The starting design is an antibody Fv set against tRNA 2'-phosphotransferase 1-like isoform X1 from Macrosteles quadrilineatus. Nothing here has been tested in the laboratory: the structures and every effect on binding are a model's predictions.

Target sequence, possibly a single domain: MNEQNIVQLSKTLSWLLRHGAHKENLPISSDGFLAVEHVLKHKQFNGKCSVKDIEHIVMSDAKKRYTLRTDANGKLEVKANQGHSMKMVLSSTDLPMM

Starting design: VH: EVQLQQSGPELVQPGASVKISCKTSGYNFTNFAVHWVKQSHGKSLEWIGGIQPEDGKTSYKQSFKDKATLTVDKSSSTAYMELNSLTSEDSAVYYCATLARFYWGQGTLVTVSA VL: DILLTQSPAILSVSPGERVSFSCRASQSVGSSLHWFQQRINGSPRLLIEYADILSSGIPSRFSGSGSGTDFTLTINSVESEDIADYYCQQTDSTPHTFGSGTKLEIK

This is the structural model for those sequences.
Amino acid sequence: MNEQNIVQLSKTLSWLLRHGAHKENLPISSDGFLAVEHVLKHKQFNGKCSVKDIEHIVMSDAKKRYTLRTDANGKLEVKANQGHSMKMVLSSTDLPMM
Amino acid sequence: EVQLQQSGPELVQPGASVKISCKTSGYNFTNFAVHWVKQSHGKSLEWIGGIQPEDGKTSYKQSFKDKATLTVDKSSSTAYMELNSLTSEDSAVYYCATLARFYWGQGTLVTVSA
Amino acid sequence: DILLTQSPAILSVSPGERVSFSCRASQSVGSSLHWFQQRINGSPRLLIEYADILSSGIPSRFSGSGSGTDFTLTINSVESEDIADYYCQQTDSTPHTFGSGTKLEIK
Repeated sequence: MNEQNIVQLSKTLSWLLRHGAHKENLPISSDGFLAVEHVLKHKQFNGKCSVKDIEHIVMSDAKKRYTLRTDANGKLEVKANQGHSMKMVLSSTDLPMM
Repeated sequence: EVQLQQSGPELVQPGASVKISCKTSGYNFTNFAVHWVKQSHGKSLEWIGGIQPEDGKTSYKQSFKDKATLTVDKSSSTAYMELNSLTSEDSAVYYCATLARFYWGQGTLVTVSA
Repeated sequence: DILLTQSPAILSVSPGERVSFSCRASQSVGSSLHWFQQRINGSPRLLIEYADILSSGIPSRFSGSGSGTDFTLTINSVESEDIADYYCQQTDSTPHTFGSGTKLEIK
């Protein structure tokens, strides 16, 4: 995945999680998590990315704007973190490592 | 890169226990459940259960509730599965997997000798 | 528990042929159905996620289709490296279950 495609997908992901899911009545949780399945099947992503691409967007984001996790049933889900900026970019030892 | 490195093969006697380790690296261990899968000789894959490292919550297939115990050590990013009261039917390759089935360990062969 | 029935148990084809693998679920799993390849002595390798999404790094000759109860994995031109066992897995509900597998042989 090239750097420009990752930047474009990350911007679209932020929009989807902060605004689009609610506007489109997607099943976003009260704490902001959306199943990655809904991201991958969304028209802005479908045919463009897989789970590994979402993982890469989350793990490579210097601002730590996203949380990717598995819920209690093993469902993979992603949220946009609240707008609190991080004063320090995580070191490689603090990131979910690739 | 994400890696799941499992402990080496085990040759054990009936009635014993084994503890298999799955050491992870390259991702945020506490955010993703670790799943364990059994593959008997010449047979299909069977989900044993999963553990969420953040809170230690587990989910088991009913047939494994009294056979397997899943634990984690967050400080070493390692998941464990203990199998108790071993019989020849427990002889299999056991896998750990994480991050929505994308990353798998190399497998751990357990052989229960008669 | 959701039963996944894979058919046939063995497929034997020549290089370059198109091959399809069937997986049927005992109840609807929506699109929460995934396909794995397992070569001899290897770990399972994810091919298709959520019924029809090609996993990263997987050759485009692999594709998936279906929803609900009937799912298909297709290799549009089989290569010798595709000799393996192929499994479907549902993750719609726990326990997560696998099909019994289809062995692909190359003549």

Residues are numbered sequentially along each chain, not by an antibody scheme. Heavy-chain CDR-H1 lies along the target's strand at L68 to T70, while CDR-H3 meets its helical K52 and E55. Light-chain CDR-L2 covers the target's E37, L40 and K41. Each candidate is compared with the parent sequence, the best design so far.

## Candidate 1

Problem: Heavy-chain N28, in CDR-H1, has no stable contact with the target. What does N28T do?

Solution: The ranking hardly moves, and the parent sequence stays. Threonine finds no partner either, which probably explains the result, although light-chain E49 now touches target S50.

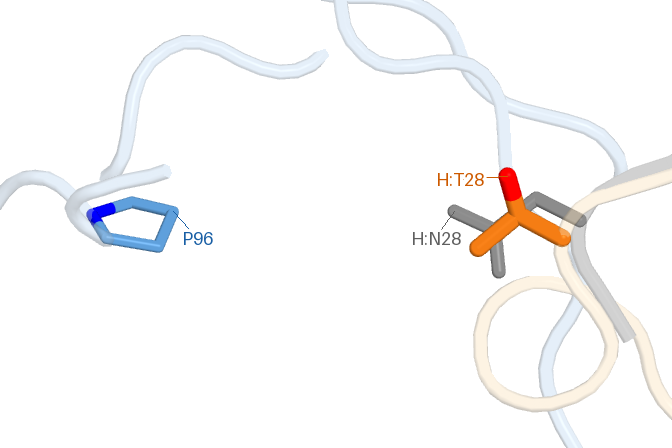
Heavy-chain N28T near target P96, with the old side chain gray, the new one orange and the target blue. Throughout, dashed lines are the polar contacts of just the one model drawn; the text follows the consensus of the predictions, so the two can differ.

## Candidate 2

Problem: In CDR-L2, light-chain Y50 rests on target E37 and L40, with a backbone hydrogen bond to K41, while light-chain S56 touches target K52. How do Y50Q and S56I fare together?

Solution: Predicted affinity decreases sharply. The pose shifts, glutamine meets target V51 instead, and isoleucine has no lasting contact. Light-chain hydrogen bonds to target E37 and V51 disappear. Losing the aromatic ring is a plausible cause, but the mutations are not separated.

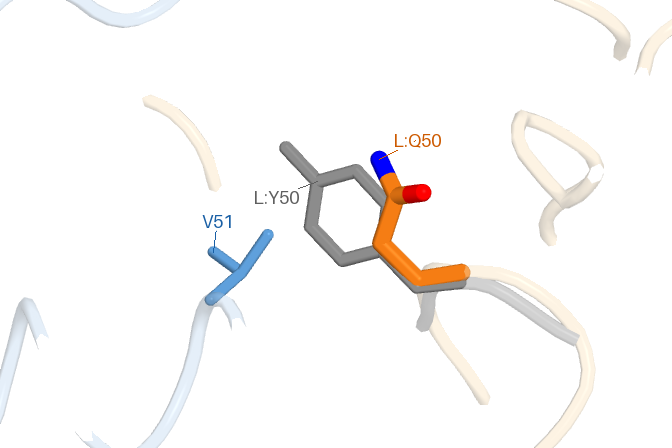
Light-chain Y50Q beside target V51, with the old binder overlaid on the new pose.

## Candidate 3

Problem: Heavy-chain N31 hydrogen-bonds to the target backbone at L68 and T70 and leans on R69. Heavy-chain E54, in CDR-H2, has no regular partner. What follows from N31R with E54R?

Solution: The pair ranks lower. R31 lies along target T67 to R69 and keeps the backbone bond to T70, but loses the bond to L68. Heavy-chain R54 remains unengaged. A short amide may suit this strand better, though either mutation could be responsible.

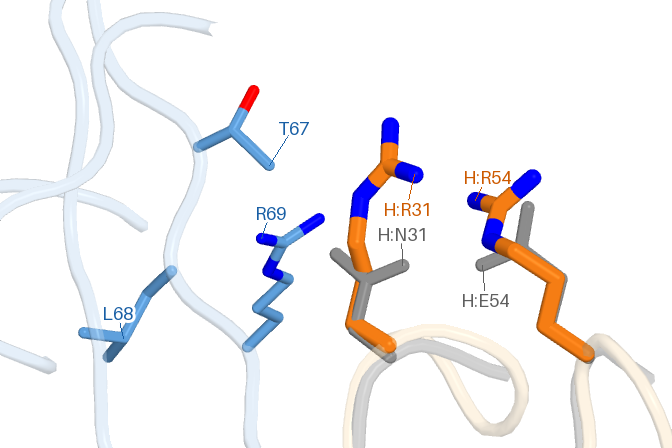
Heavy-chain N31R and E54R with target T67, L68 and R69.

## Candidate 4

Problem: Heavy-chain F32, in CDR-H1, sits against target L68, R69 and L76. Light-chain T94, in CDR-L3, grazes target N73. What happens with F32L and T94R?

Solution: The prediction is about level. In a shifted pose, leucine meets target E55, M59 and L68, while arginine hydrogen-bonds to target T70, D71 and N73. Heavy-chain N31 loses its hold on the strand, so gains and losses may cancel.

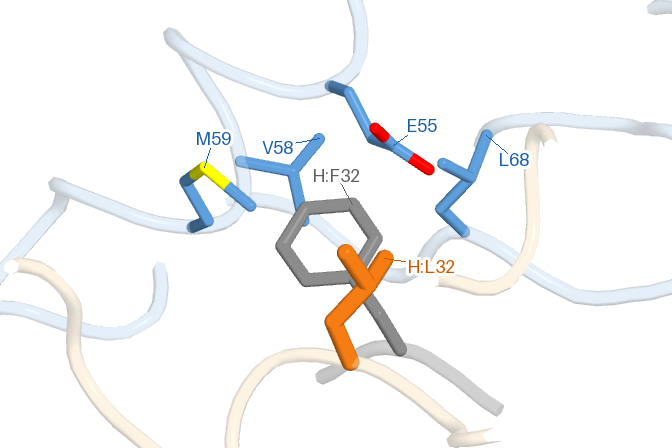
Heavy-chain F32L among target E55, V58, M59 and L68, with the old binder overlaid on the new pose.

## Candidate 5

Problem: Heavy-chain G56, in CDR-H2, stands clear of the target. Does G56D matter?

Solution: Predicted affinity is essentially unchanged. The aspartate is probably too distant for its charge to count. Elsewhere, heavy-chain F32 picks up target M59.

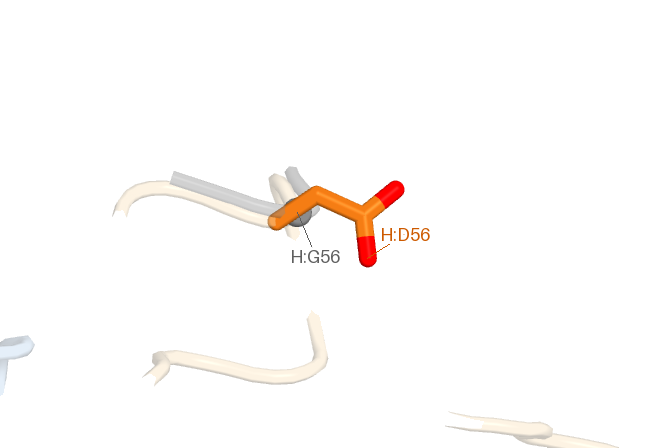
Heavy-chain G56D, with no target residue near enough to draw.

## Candidate 6

Problem: Heavy-chain F32D puts a small acid in place of the ring lying on target L68, R69 and L76. Where does it rank?

Solution: It ranks alongside the parent sequence. The binder repositions, and aspartate touches target R69 and hydrogen-bonds to T70. Heavy-chain A33 and H35 also bond to that threonine, while heavy-chain N31 lets go of the strand. A new polar network seems to compensate for the lost contacts.

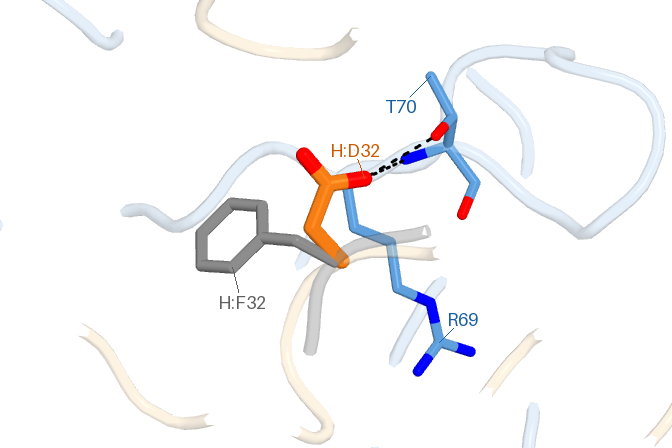
Heavy-chain F32D with target R69 and T70, the old binder superimposed on the new pose.

## Candidate 7

Problem: Light-chain I53, in CDR-L2, nestles against target L40, K41 and S50. What is the effect of I53M?

Solution: This candidate comes out behind in the prediction. Methionine contacts target K52 instead, and the altered pose brings light-chain E49 near the similarly negative target E55. The compact, branched isoleucine likely seats this loop better than a long, flexible side chain.

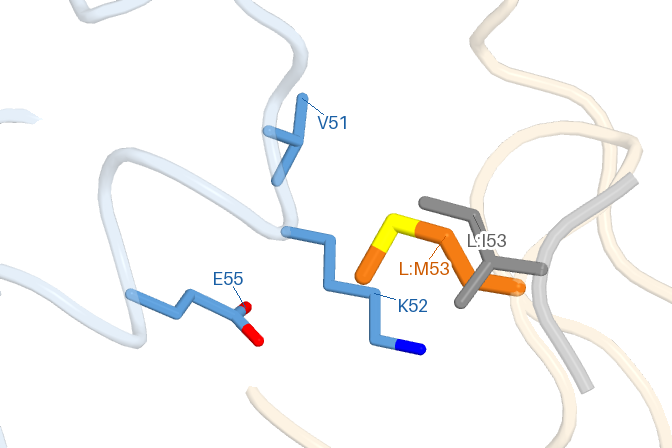
Light-chain I53M with target V51, K52 and E55, the old binder superimposed on the new pose.

## Candidate 8

Problem: Light-chain Y50 covers target E37 and L40, and light-chain H96, in CDR-L3, hydrogen-bonds to the backbone of target N73. What do Y50M and H96Y do together?

Solution: They rank far lower. The model cannot place the binder reliably, so contacts offer no explanation, and neither mutation can be singled out.

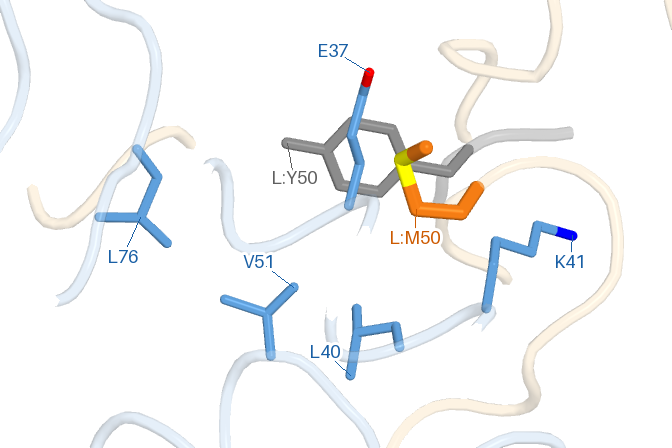
Light-chain Y50M with target E37, L40, K41, V51 and L76.

## Candidate 9

Problem: Heavy-chain F32T brings a small, branched, polar residue to the patch formed by target L68, R69 and L76. How does it compare with phenylalanine?

Solution: Predicted affinity decreases greatly. Threonine only brushes target T70, and hydrogen bonds from heavy-chain N31 to target L68 and light-chain S31 to target E37 are lost. Apparently it gives up the ring's packing without the substitute contacts seen with leucine or aspartate.

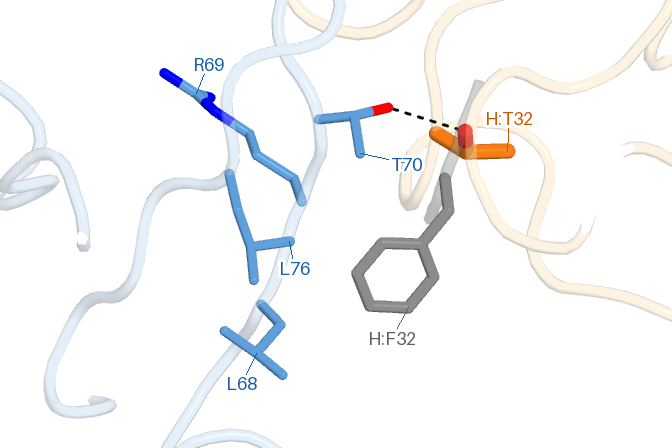
Heavy-chain F32T facing target L68, R69, T70 and L76.

## Candidate 10

Problem: Heavy-chain N28G removes a side chain that has no settled contact. What changes?

Solution: The candidate roughly ties with the parent sequence. Glycine is also unengaged, suggesting, as threonine does, that this side chain matters little.

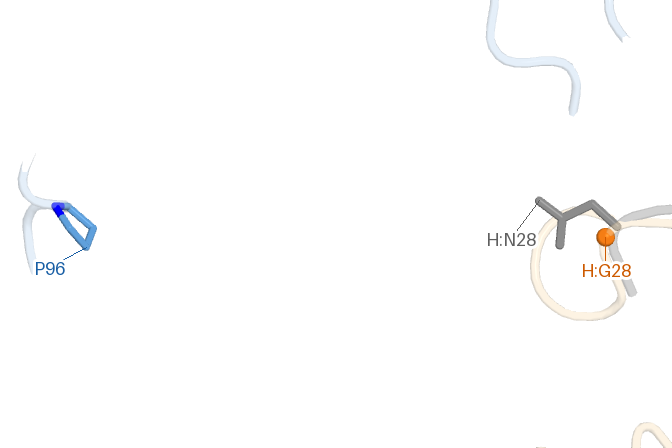
Heavy-chain N28G near target P96.

## Candidate 11

Problem: Light-chain Y50 touches target E37, L40 and K41. How does Y50G fare alone?

Solution: It comes out far behind in the prediction. Glycine holds no contact, the binder moves, and light-chain S31 and E49 lose their hydrogen bonds to target E37 and V51. This isolates position 50 and suggests that the tyrosine anchors the light chain, consistent with both earlier replacements.

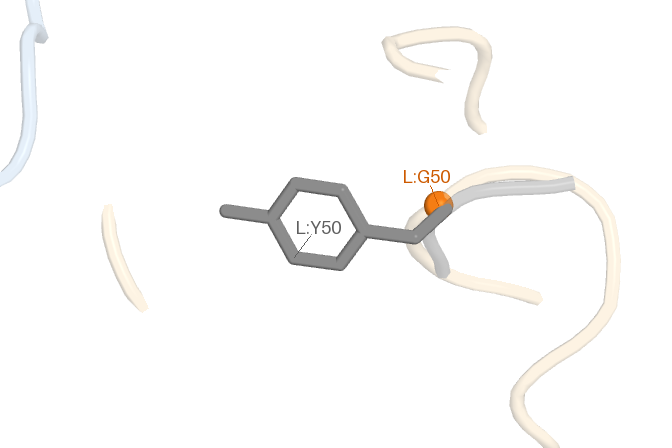
Light-chain Y50G, with the old binder overlaid on the new pose and no target residue near enough to draw.

## Candidate 12

Problem: Heavy-chain R101, in CDR-H3, just reaches target G74. What does R101K do?

Solution: Predicted affinity holds about steady. Lysine keeps the positive charge but makes no persistent contact, so the glancing touch probably contributes little.

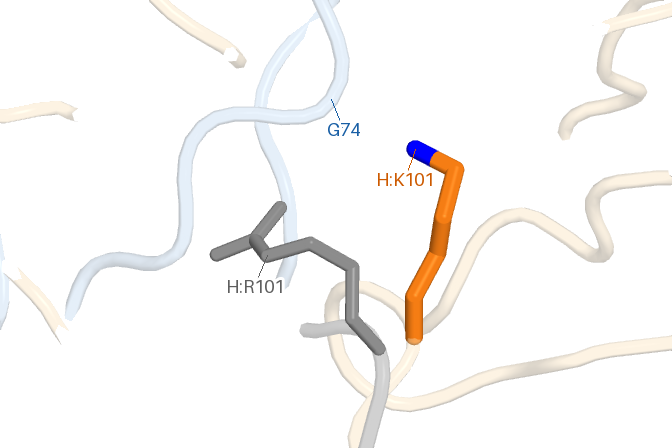
Heavy-chain R101K near target G74.

## Candidate 13

Problem: Heavy-chain L99, in CDR-H3, lies against target E55. What follows when L99I moves the side chain's branch point?

Solution: The candidate ranks higher and becomes the parent sequence. Isoleucine only skims target E55 and M59, so the contacts do not explain the gain. Branching nearer the backbone may help shape the loop.

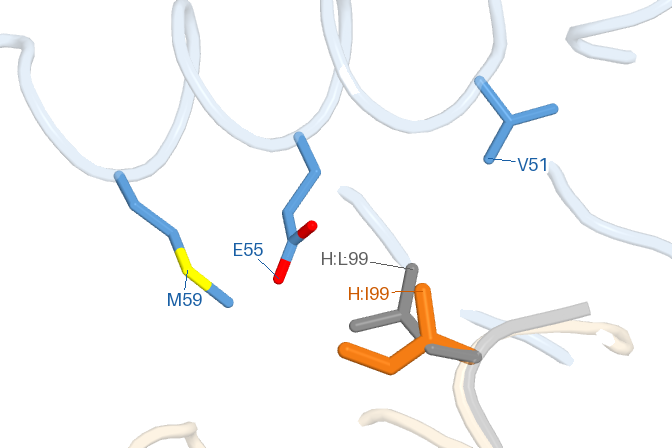
Heavy-chain L99I with target V51, E55 and M59.

## Candidate 14

Problem: In CDR-L2, light-chain S55 grazes target S50, and light-chain S56 rests on target K52. How do S55T and S56D fare?

Solution: Predicted affinity decreases. Threonine has no stable partner, while aspartate still touches target K52 but sits close to target D53. The hydrogen bond to target E37 passes from light-chain S31 to S32. Repulsion between the aspartates may outweigh any attraction to the lysine, although S56D is not tested alone.

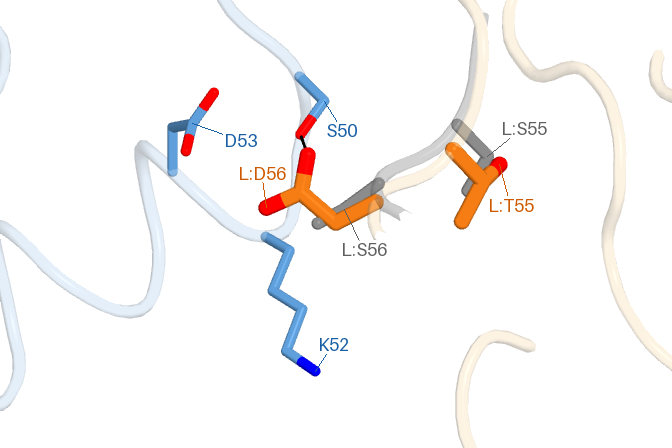
Light-chain S55T and S56D beside target S50, K52 and D53.

## Candidate 15

Problem: Heavy-chain A33, in CDR-H1, hydrogen-bonds through its backbone to target T70. What does the longer side chain of A33M do?

Solution: It comes out ahead in the prediction and is carried forward. Methionine keeps the backbone bond and reaches target G74, where the absence of a side chain likely leaves room for close packing. Heavy-chain N31 adds a bond to target T70, and heavy-chain A100 meets target V51.

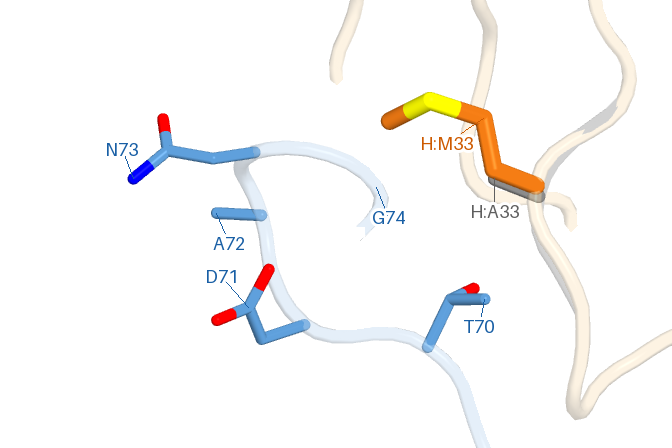
Heavy-chain A33M along target T70 to G74.

## Candidate 16

Problem: Heavy-chain A100, in CDR-H3, now touches target V51. What happens when A100G removes its methyl group?

Solution: There is no real change in rank, and alanine stays. Glycine merely brushes target L76, so the lost contact appears dispensable.

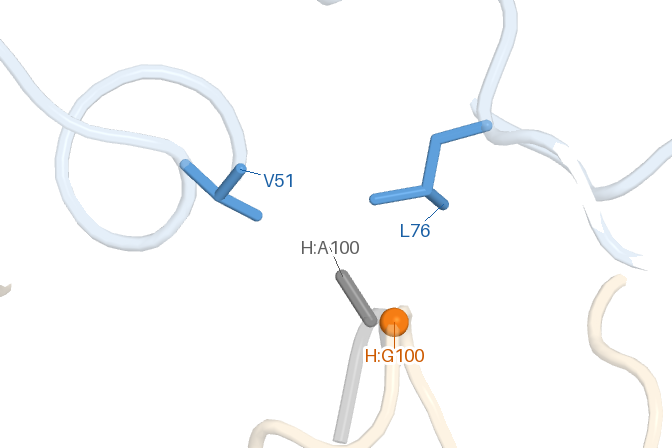
Heavy-chain A100G with target V51 and L76.

## Candidate 17

Problem: Light-chain S31, in CDR-L1, hydrogen-bonds to target E37, and light-chain D52, in CDR-L2, forms a salt bridge with target K41. What comes of S31Y with D52L?

Solution: The pair ranks much lower. Tyrosine leans on target K41, leucine finds no partner, and both polar links vanish. Light-chain Y50 and I53 also lose their contacts with that lysine. Packing seems a poor substitute for these links, though each mutation's share is unknown.

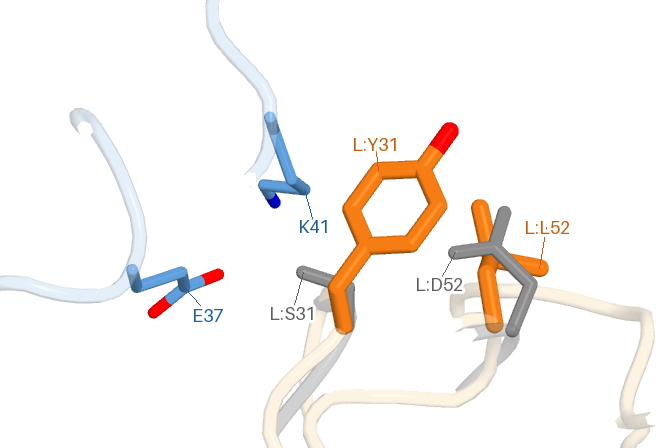
Light-chain S31Y and D52L with target E37 and K41.

## Candidate 18

Problem: Heavy-chain F102, in CDR-H3, rests on target K52. Light-chain S32, in CDR-L1, hydrogen-bonds to target E37 in the parent sequence. What do F102L and S32Y do together?

Solution: Predicted affinity increases, and both mutations are kept. Leucine retains the contact with target K52, while tyrosine lies against target E37 and K75. Light-chain D92 gains a salt bridge to that same K75. The ring may help position the lysine, but neither mutation can take sole credit.

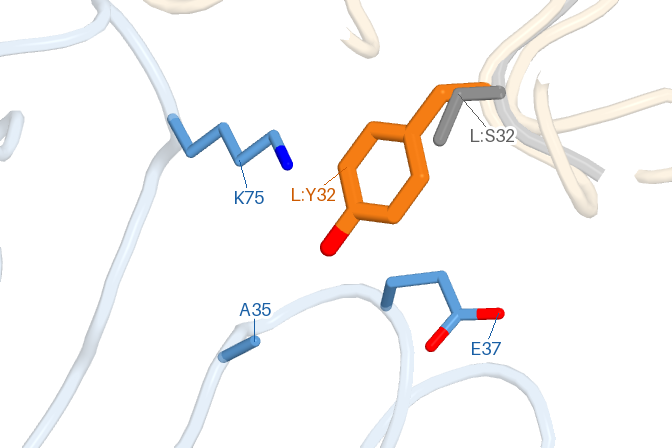
Light-chain S32Y with target A35, E37 and K75.

## The final design

The best design combines heavy-chain A33M, L99I and F102L with light-chain S32Y. It ranks far higher than the start, and its interface is predicted with confidence.

Final sequence: VH: EVQLQQSGPELVQPGASVKISCKTSGYNFTNFMVHWVKQSHGKSLEWIGGIQPEDGKTSYKQSFKDKATLTVDKSSSTAYMELNSLTSEDSAVYYCATIARLYWGQGTLVTVSA VL: DILLTQSPAILSVSPGERVSFSCRASQSVGSYLHWFQQRINGSPRLLIEYADILSSGIPSRFSGSGSGTDFTLTINSVESEDIADYYCQQTDSTPHTFGSGTKLEIK

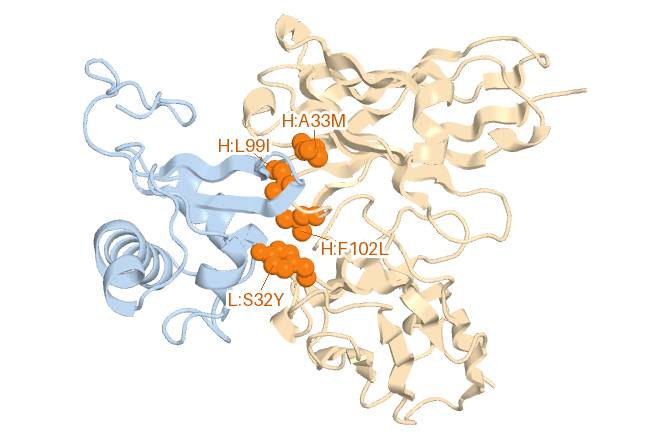
The final complex, with the target pale blue, the binder pale orange and the mutated side chains as orange spheres.

At the target's E37, L40 and K41, the predictions favor an aromatic light-chain Y50 and a branched I53, supported by a hydrogen bond from light-chain S31 and a salt bridge from D52. Light-chain Y32 and D92 extend this patch to target K75 with a ring and an acid.

Along the target's strand, they favor a short amide at heavy-chain 31 and a long hydrophobic side chain at 33, reaching target G74. Phenylalanine suits heavy-chain 32, although aspartate does about as well in another pose. In heavy-chain CDR-H3, isoleucine is preferred to leucine at 99, while L102 and Y103 meet the target's K52 and E55. Heavy-chain 28, 56, 100 and 101 tolerate the changes tried.

The predictions argue against replacing light-chain Y50, or placing methionine at light-chain 53 or threonine at heavy-chain 32. More tentatively, since the evidence comes from paired mutations, they favor keeping the polar links to target E37, K41 and the L68 backbone, and keeping negative charge away from target D53.